# A nanobody against a Spirosoma transcription-repair coupling factor

The surface this nanobody covers is a helical stretch, the β-strands beside it and a connecting loop. It belongs to the transcription-repair coupling factor of Spirosoma, of which our sequence may be a single domain.

Target: MFVHTVFFWLRHPESQDDHQALRAGLEGLKSITDITTAYVGTPAETRRPVIDHSYDFALTLVFADKAAHDAYQVHPGHLAFVDKCSHLWERVQIYDAVS

Starting nanobody: QVQLVESGGGLVQAGGSLKVSCAASGRSFSEYSMAWFRQAPGKEREFVSGIGTLGMTLYADSVKGRFTISRDNTKNTVSLQMDSLKPEDTAVYYCAAIPPYGLNIYEPEDYDYWGQGTQVTVSS

Co-folded model of the target and the binder:
């Protein structure tokens, strides 16, 4: 399994329109066929020093292997998402893991 | 591999216009998102403008309405038309390329390919 986890920080976290636009873009990614499992979320209500809750959205994508992940990265749906939505965030952090 | 070469920099008076261009060579230019960054003396490199493979454009707030980015995939070029230039626009302007799935478009560290830069100087 290849697990692709992405955290997004909005440029304007006070903007409801930007929140809605990014959520819609992220939910649209779930239709890409190379993805085995997909979750779109916001910070949970957990508060310990080791918990980073400063992000606005979390995306978790599970792929069968690295090849499926690499196919996703160049998929027209993903490319359209990046092109349309990348102005919404100021920062992105990615963690890729294998099992 | 993509090699990037900027041109068109120079000296211009405040309120003037200048066009900088970036010629790309090597493999498929059309597969990359392109951006312009600039660096003034003593400052960090900062995002100016970007253009995606599907043609979506982005501008830093400081240049919106004054600068226009365009790309020509048949000539493998990206251009930045700079109008209403101000002394604070004085910088070395760099062309950069990132895979279209690159997410930190405002961050210079995430870009794979860079040109050598072209100096733009705006006199008051």
């Amino acid at each position: 399994m290849f697990v692709h986890t992405v955290f997004f920080w909005l440029r304007h976290p006070e903007s409801q329109d930007d929140h809605q636009a990014l959520r819609a873009g992220l939910e649209g990614l779930k239709s890409i066929t190379d993805i085995t499992t997909a979750y779109v979320g916001t910070p949970a209500e957990t508060r310990r020093p080791v918990i980073d809750h400063s992000y606005d959205f979390a995306l978790t994508l599970v792929f069968a292997d690295k090849a499926a992940h690499d196919a996703y990265q160049v998929h027209p749906g993903h490319l359209a998402f990046v092109d349309k939505c990348s102005h919404l965030w100021e920062r992105v952090q990615i963690y890729d893991a294998v099992s | 591999q993509v090699q990037l070469v900027e041109s068109g920099g120079g000296l211009v008076q405040a309120g003037g216009s200048l066009k900088v261009s970036c010629a790309a060579s090597g493999r498929s230019f059309s597969e990359y998102s392109m951006a312009w960054f600039r660096q003034a003396p003593g400052k960090e490199r900062e995002f100016v403008s970007g253009i995606g493979t599907l043609g979506m454009t982005l501008y830093a707030d400081s240049v919106k309405g004054r600068f226009t980015i365009s790309r020509d995939n048949t000539k493998n070029t990206v251009s930045l038309q700079m109008d209403s230039l101000k002394p604070e626009d004085t910088a070395v302007y760099y062309c950069a390329a990132i895979p279209p799935y690159g997410l930190n478009i405002y961050e210079p560290e995430d870009y794979d390919y860079w040109g050598q830069g072209t100096q733009v100087t705006v006199s008051s």

Structures and outcomes are all computed, with each substitution's effect inferred from a predicted interface rather than measured. Numbering is sequential along each chain, not by an antibody scheme. Every mutant is built on the incumbent, the best nanobody so far, and compared with it.

At the outset, CDR2 lies along the target's helix from Ala80 to His87. CDR3 spreads from the target's Gln73 and Val74 across to Trp89, Val92 and Arg11.

## The CDR2 and CDR3 footprint

Introduced together, Gly55Ala, Leu103Val, Asn104Ser and Tyr106His severely impair predicted binding. The model cannot place this mutant reliably, so there are no new contacts to read. Gly55 originally grazes the target's Asp83, while the CDR3 residues rest against its Val82, Trp89, Val92 and Arg11. Shortening all three may remove too much packing, but no single substitution can be blamed.

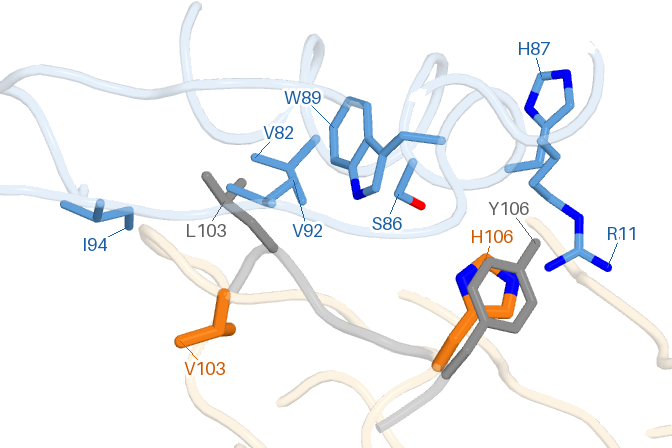
Leu103Val and Tyr106His overlaid on the earlier pose near target Arg11, Val82, Trp89 and Val92, with old side chains gray, new ones orange and target residues blue. These views use one predicted model apiece and draw its polar contacts as dashes; only those that persist from model to model count as bonds in the text.

The Gly52Glu, Tyr101Thr, Gly102Asn and Tyr106Asn mutant looks like a long step backward in the prediction. Again no convincing pose emerges. It gives up the rings that cover the target's Gln73, Val74 and Arg11, and introduces a carboxylate at a position close to the target's Asp83. Either could plausibly be costly.

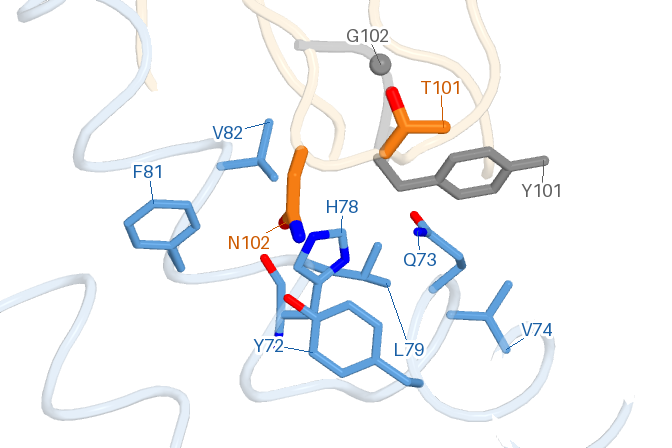
Tyr101Thr and Gly102Asn overlaid on the earlier pose near target Gln73, Val74, Leu79 and Val82.

## The strand edge and the helix around Leu79

Carrying Glu107Ile, the modelled complex appears more stable than the incumbent. The glutamate has no consistent partner, whereas isoleucine lies against the target's Arg91, which the binder's Asn104 now touches too. An arginine offers an aliphatic stem as well as a charge, and a hydrophobic neighbour may exploit that. Removing an acid near the target's Glu90 could also help. Ile107 is kept.

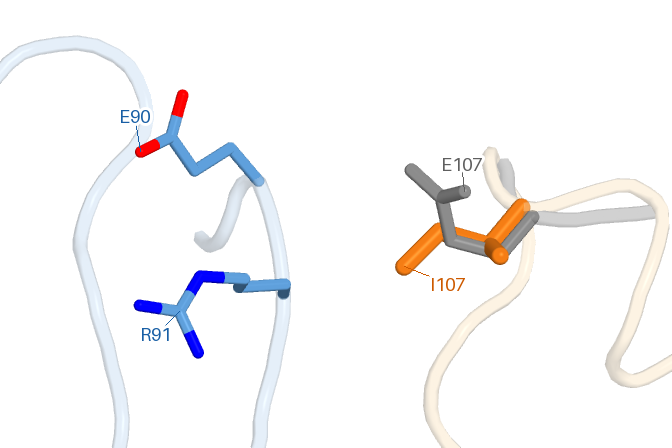
Glu107Ile beside target Glu90 and Arg91.

For the Pro100Ile mutant, the interface is predicted to bind worse. Both residues sit against the target's Leu79, so the contacts do not explain the loss. Proline restricts the backbone, and my guess is that it helps hold CDR3 in shape.

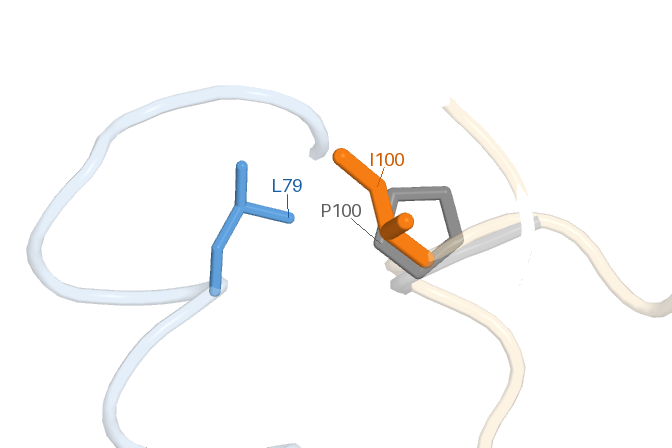
Pro100Ile beside target Leu79.

The Leu54His mutant is expected to bind far less strongly. Leucine in this CDR2 position nestles against the target's Ala80 and Asp83, and with histidine the model finds no dependable pose. A flat, polar ring is probably a poor replacement for an aliphatic side chain on this patch of helix.

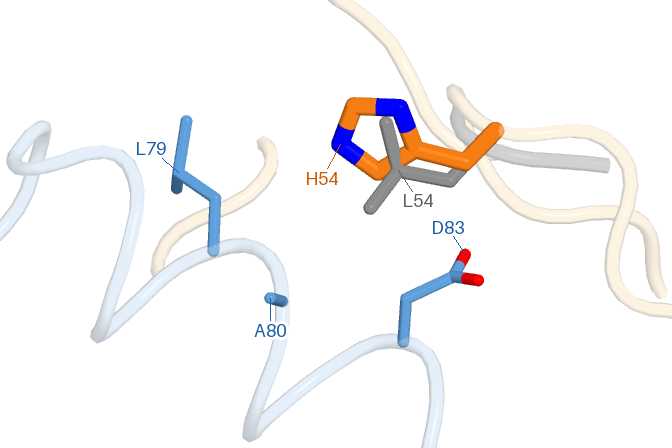
Leu54His overlaid on the earlier pose near target Leu79, Ala80 and Asp83.

## The helix from Asp83 to His87

Swapped into the incumbent, Ser33Asn, Met56Ser, Ile105Leu and Tyr106Asn sharply weaken predicted binding. The mutant's placement is uncertain. In the incumbent, Ser33 of CDR1 has no regular partner, Met56 covers the target's Asp83 and Lys84, and Ile105 meets its Ser86. Tyr106 by now lies against the target's Arg11 and His87, hydrogen bonding to the latter's backbone. Losing that ring is a reasonable suspect, though it is not tested alone.

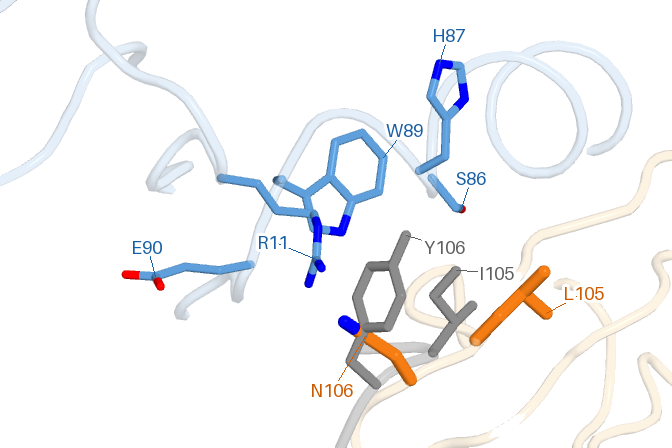
Tyr106Asn and Ile105Leu overlaid on the earlier pose near target Arg11, Ser86 and His87.

The Met56Ser and Leu58His mutant looks like an improvement in the model. Serine gives up methionine's contact with the target's Lys84 but hydrogen bonds to both the side chain and backbone of Asp83. His58 takes over leucine's place against the target's His87. A hydroxyl suits a carboxylate well, although the credit belongs to the pair. Both are kept, so Ser56 is evidently tolerable in different company.

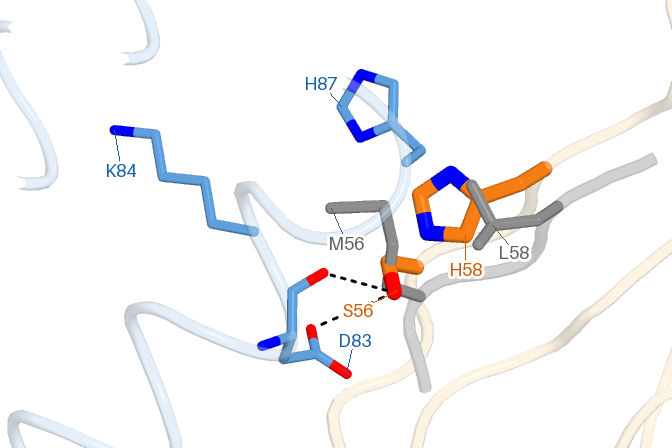
Met56Ser and Leu58His beside target Asp83, Lys84 and His87.

With Pro100Ile tried on this new background, the computed complex appears less stable than the incumbent. Contact with the target's Leu79 again survives. The repeat supports the idea that proline contributes something beyond hydrophobic surface.

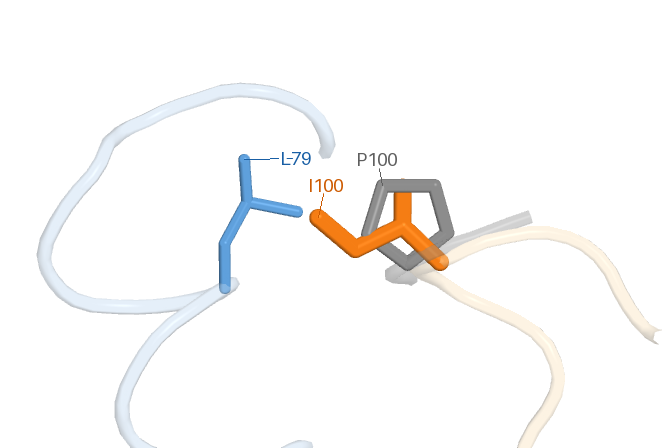
Pro100Ile next to target Leu79.

For the Gly52Phe mutant, predicted binding is essentially unchanged. Glycine only brushes the target's Asp83, and phenylalanine makes full contact with it. There is apparently room for a ring at this CDR2 position, but laying it against an acidic residue may earn little. The incumbent stays.

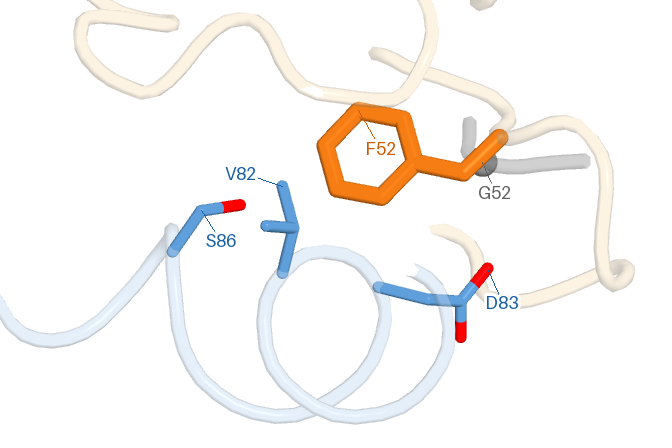
Gly52Phe beside target Val82, Asp83 and Ser86.

## The Trp89 patch and neighbouring His87

The Leu54Arg, Gly102Ile, Leu103Val and Tyr106Asp mutant is expected to bind much less strongly. No trustworthy pose remains. Charges replace Leu54 on the target's helix and Tyr106 against its Arg11 and His87. Meanwhile a branched side chain appears close to the target's Val82, and position 103 loses reach. Arginine near Asp83 and aspartate near Arg11 sound complementary, but they do not rescue this combination.

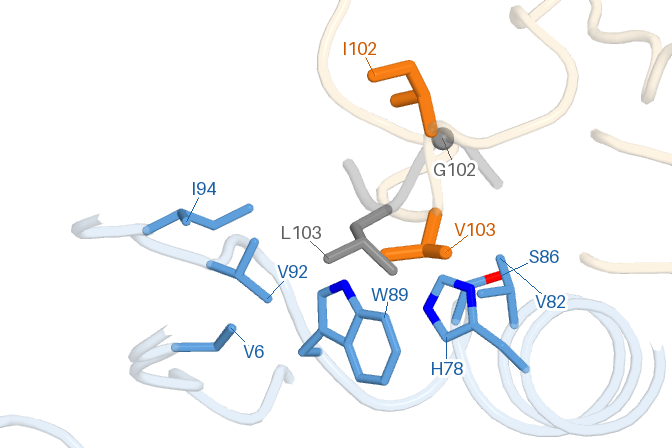
Leu103Val and Gly102Ile overlaid on the earlier pose near target Val82, Trp89 and Val92.

Made together, Leu103Met and Ile107Val leave predicted binding about where it is. Methionine retains leucine's packing on the target's Trp89 and Val92 and the backbone hydrogen bond to Trp89, while trading Val82 for Phe8. Val107 lets go of the target's Arg91 and merely skims Glu90. Both may be neutral, or they may offset each other. Neither is kept.

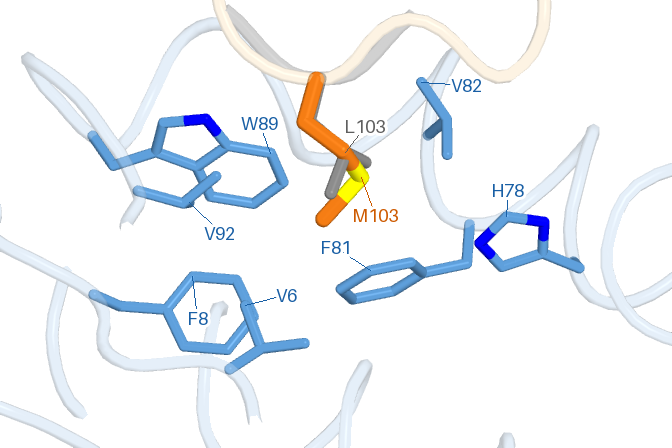
Leu103Met among target Phe8, Val82, Trp89 and Val92.

The His58Phe mutant looks, by prediction, like a step backward. Either ring lies against the target's His87, so the contacts give no clear reason. Histidine is smaller and can hydrogen bond, which may suit this polar end of the helix better.

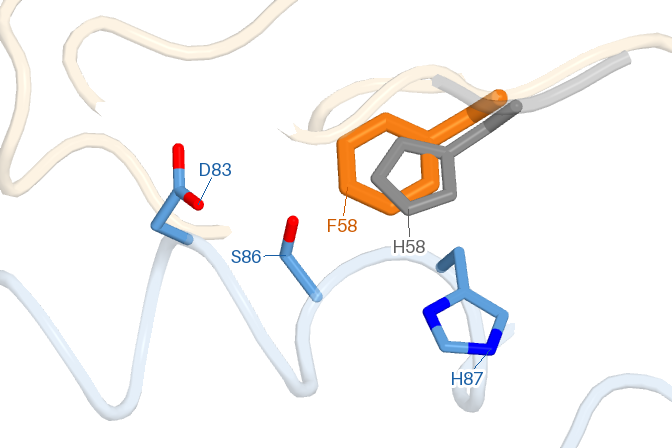
His58Phe beside target Asp83, Ser86 and His87.

Carrying Leu103His, the modelled complex appears far less stable than the incumbent. The model loses the pose altogether. Leucine sits among the target's Val82, Trp89 and Val92, where an imidazole would presumably bury polar atoms without partners. Taken with the tolerance of methionine, this suggests a site for a flexible, nonpolar side chain.

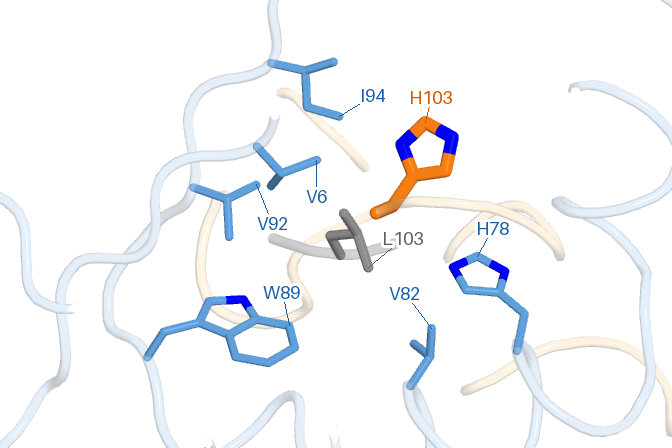
Leu103His overlaid on the earlier pose near target Val82, Trp89 and Val92.

## CDR1 and the loops over the helix

For the Phe29Ile mutant, the interface is predicted to bind better. Neither side chain at this CDR1 position holds a contact with the target, so the interface offers no direct explanation. A change in how CDR1 supports the other loops is conceivable. Ile29 goes forward.

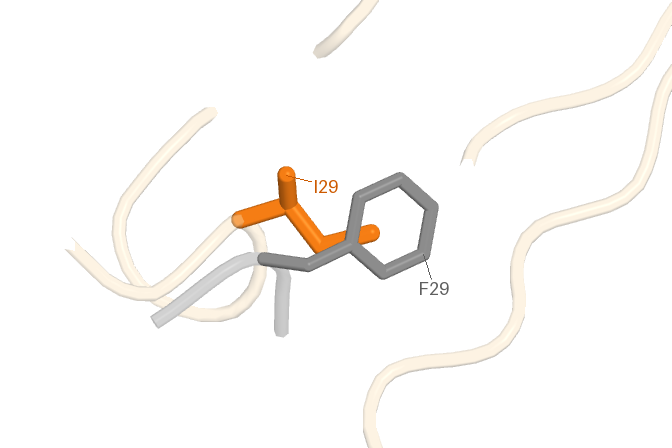
Phe29Ile, with no target residue near enough to draw.

The Gly52Phe, Thr53Val, Asn104Thr and Ile105Leu mutant is expected to bind more strongly. Phe52 now lies on the target's Val82 and Ser86, a less charged setting than it found before. Leu54 extends to the target's Leu79, and backbone hydrogen bonds to its Asp83 move from binder positions 53 and 54 to Gly55 and Ser56.

There are losses too. Val53 and Leu105 have no steady partners. Thr104 gives up the target's Arg91 and the hydrogen bond to the Val92 backbone, only grazing Trp89 and Val92. The Ser56 hydroxyl releases the Asp83 side chain, and Leu103 leaves Val82. Since Phe52 alone was neutral earlier, I read the gain as a collective reseating of the loops. All four substitutions are kept.

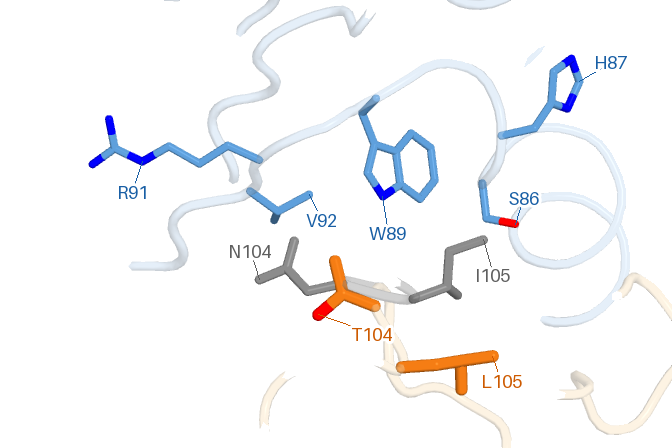
Asn104Thr and Ile105Leu near target Ser86, Trp89, Arg91 and Val92.

Swapped into the incumbent, Gly55His greatly impairs predicted binding. Glycine's backbone hydrogen bond to the target's Asp83 disappears, and histidine makes only glancing contact. Glycine can adopt backbone angles that are difficult for other residues, and this CDR2 turn may need them to face the aspartate.

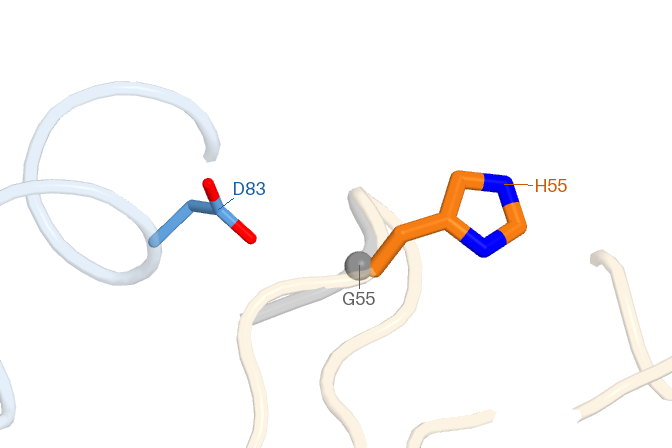
Gly55His beside target Asp83.

The Gly102Ala mutant looks like an improvement in the prediction. Both residues only skim the target's Val82, so new packing does not account for it. Alanine may stiffen CDR3 in a useful conformation while adding very little bulk. Ala102 is kept.

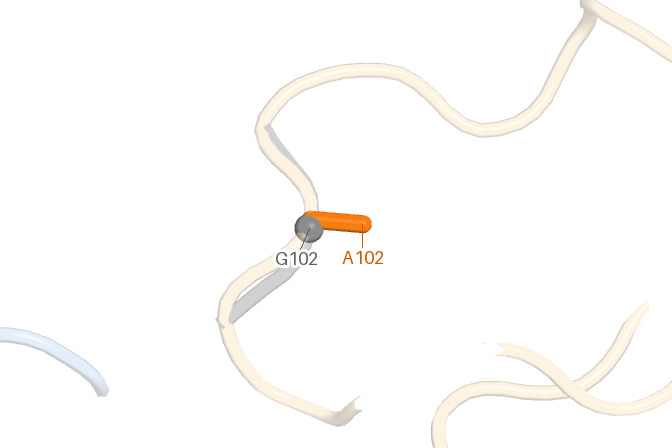
Gly102Ala, with no target residue close enough to be shown.

Carrying Ser56Thr and Tyr101Gln, the computed complex appears less stable than the incumbent. Thr56 preserves serine's interactions and adds a hydrogen bond to the target's Asp83 side chain, and Leu103 regains Val82. Gln101, however, touches the target's Gln73 without covering Val74 as tyrosine does. The missing ring is the likelier cause, though the two substitutions are not separated.

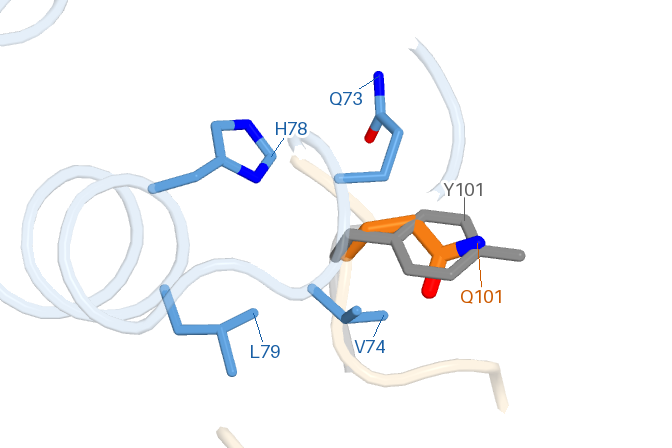
Tyr101Gln near target Gln73, Val74, His78 and Leu79.

## The interface as a whole

The best design carries Phe29Ile, Gly52Phe, Thr53Val, Met56Ser, Leu58His, Gly102Ala, Asn104Thr, Ile105Leu and Glu107Ile. It is predicted to bind far better than the starting nanobody, with a confidently modelled interface.

Final nanobody: QVQLVESGGGLVQAGGSLKVSCAASGRSISEYSMAWFRQAPGKEREFVSGIFVLGSTHYADSVKGRFTISRDNTKNTVSLQMDSLKPEDTAVYYCAAIPPYALTLYIPEDYDYWGQGTQVTVSS

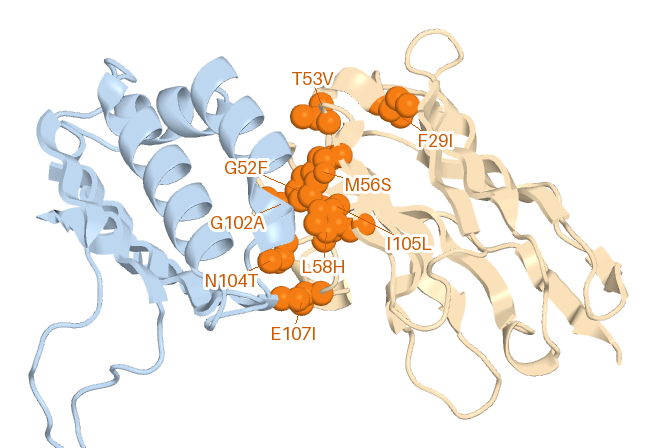
The whole final complex, with the target pale blue, the binder pale orange and side chains that differ from the start as orange spheres.

On the target's helix, the predictions favor a CDR2 that combines nonpolar packing with hydrogen bonds. An aliphatic Leu54 covers the target's Leu79, Ala80 and Asp83, and an aromatic Phe52, in the company of its neighbouring substitutions, covers Val82 and Ser86. Gly55 and a small hydroxyl residue at 56 engage the target's Asp83. His58 rests against the target's His87 and, in the final model, hydrogen bonds to Ser86.

In CDR3 they favor Tyr101 across the target's Gln73 and Val74, and leucine, or perhaps methionine, at 103 against Trp89 and Val92, with its backbone bonded to Trp89. Tyr106 ends up hydrogen bonded to the target's Glu90 backbone and seems worth retaining, although it is only ever replaced in combinations. Ile29, Pro100, Ala102 and Ile107 are also preferred, despite making no firm target contact in the final model.

The predictions argue most strongly against histidine at binder positions 54, 55 or 103, and also against isoleucine at 100 and phenylalanine at 58. More tentatively, they discourage trading either CDR3 tyrosine, at 101 or 106, for a smaller polar residue.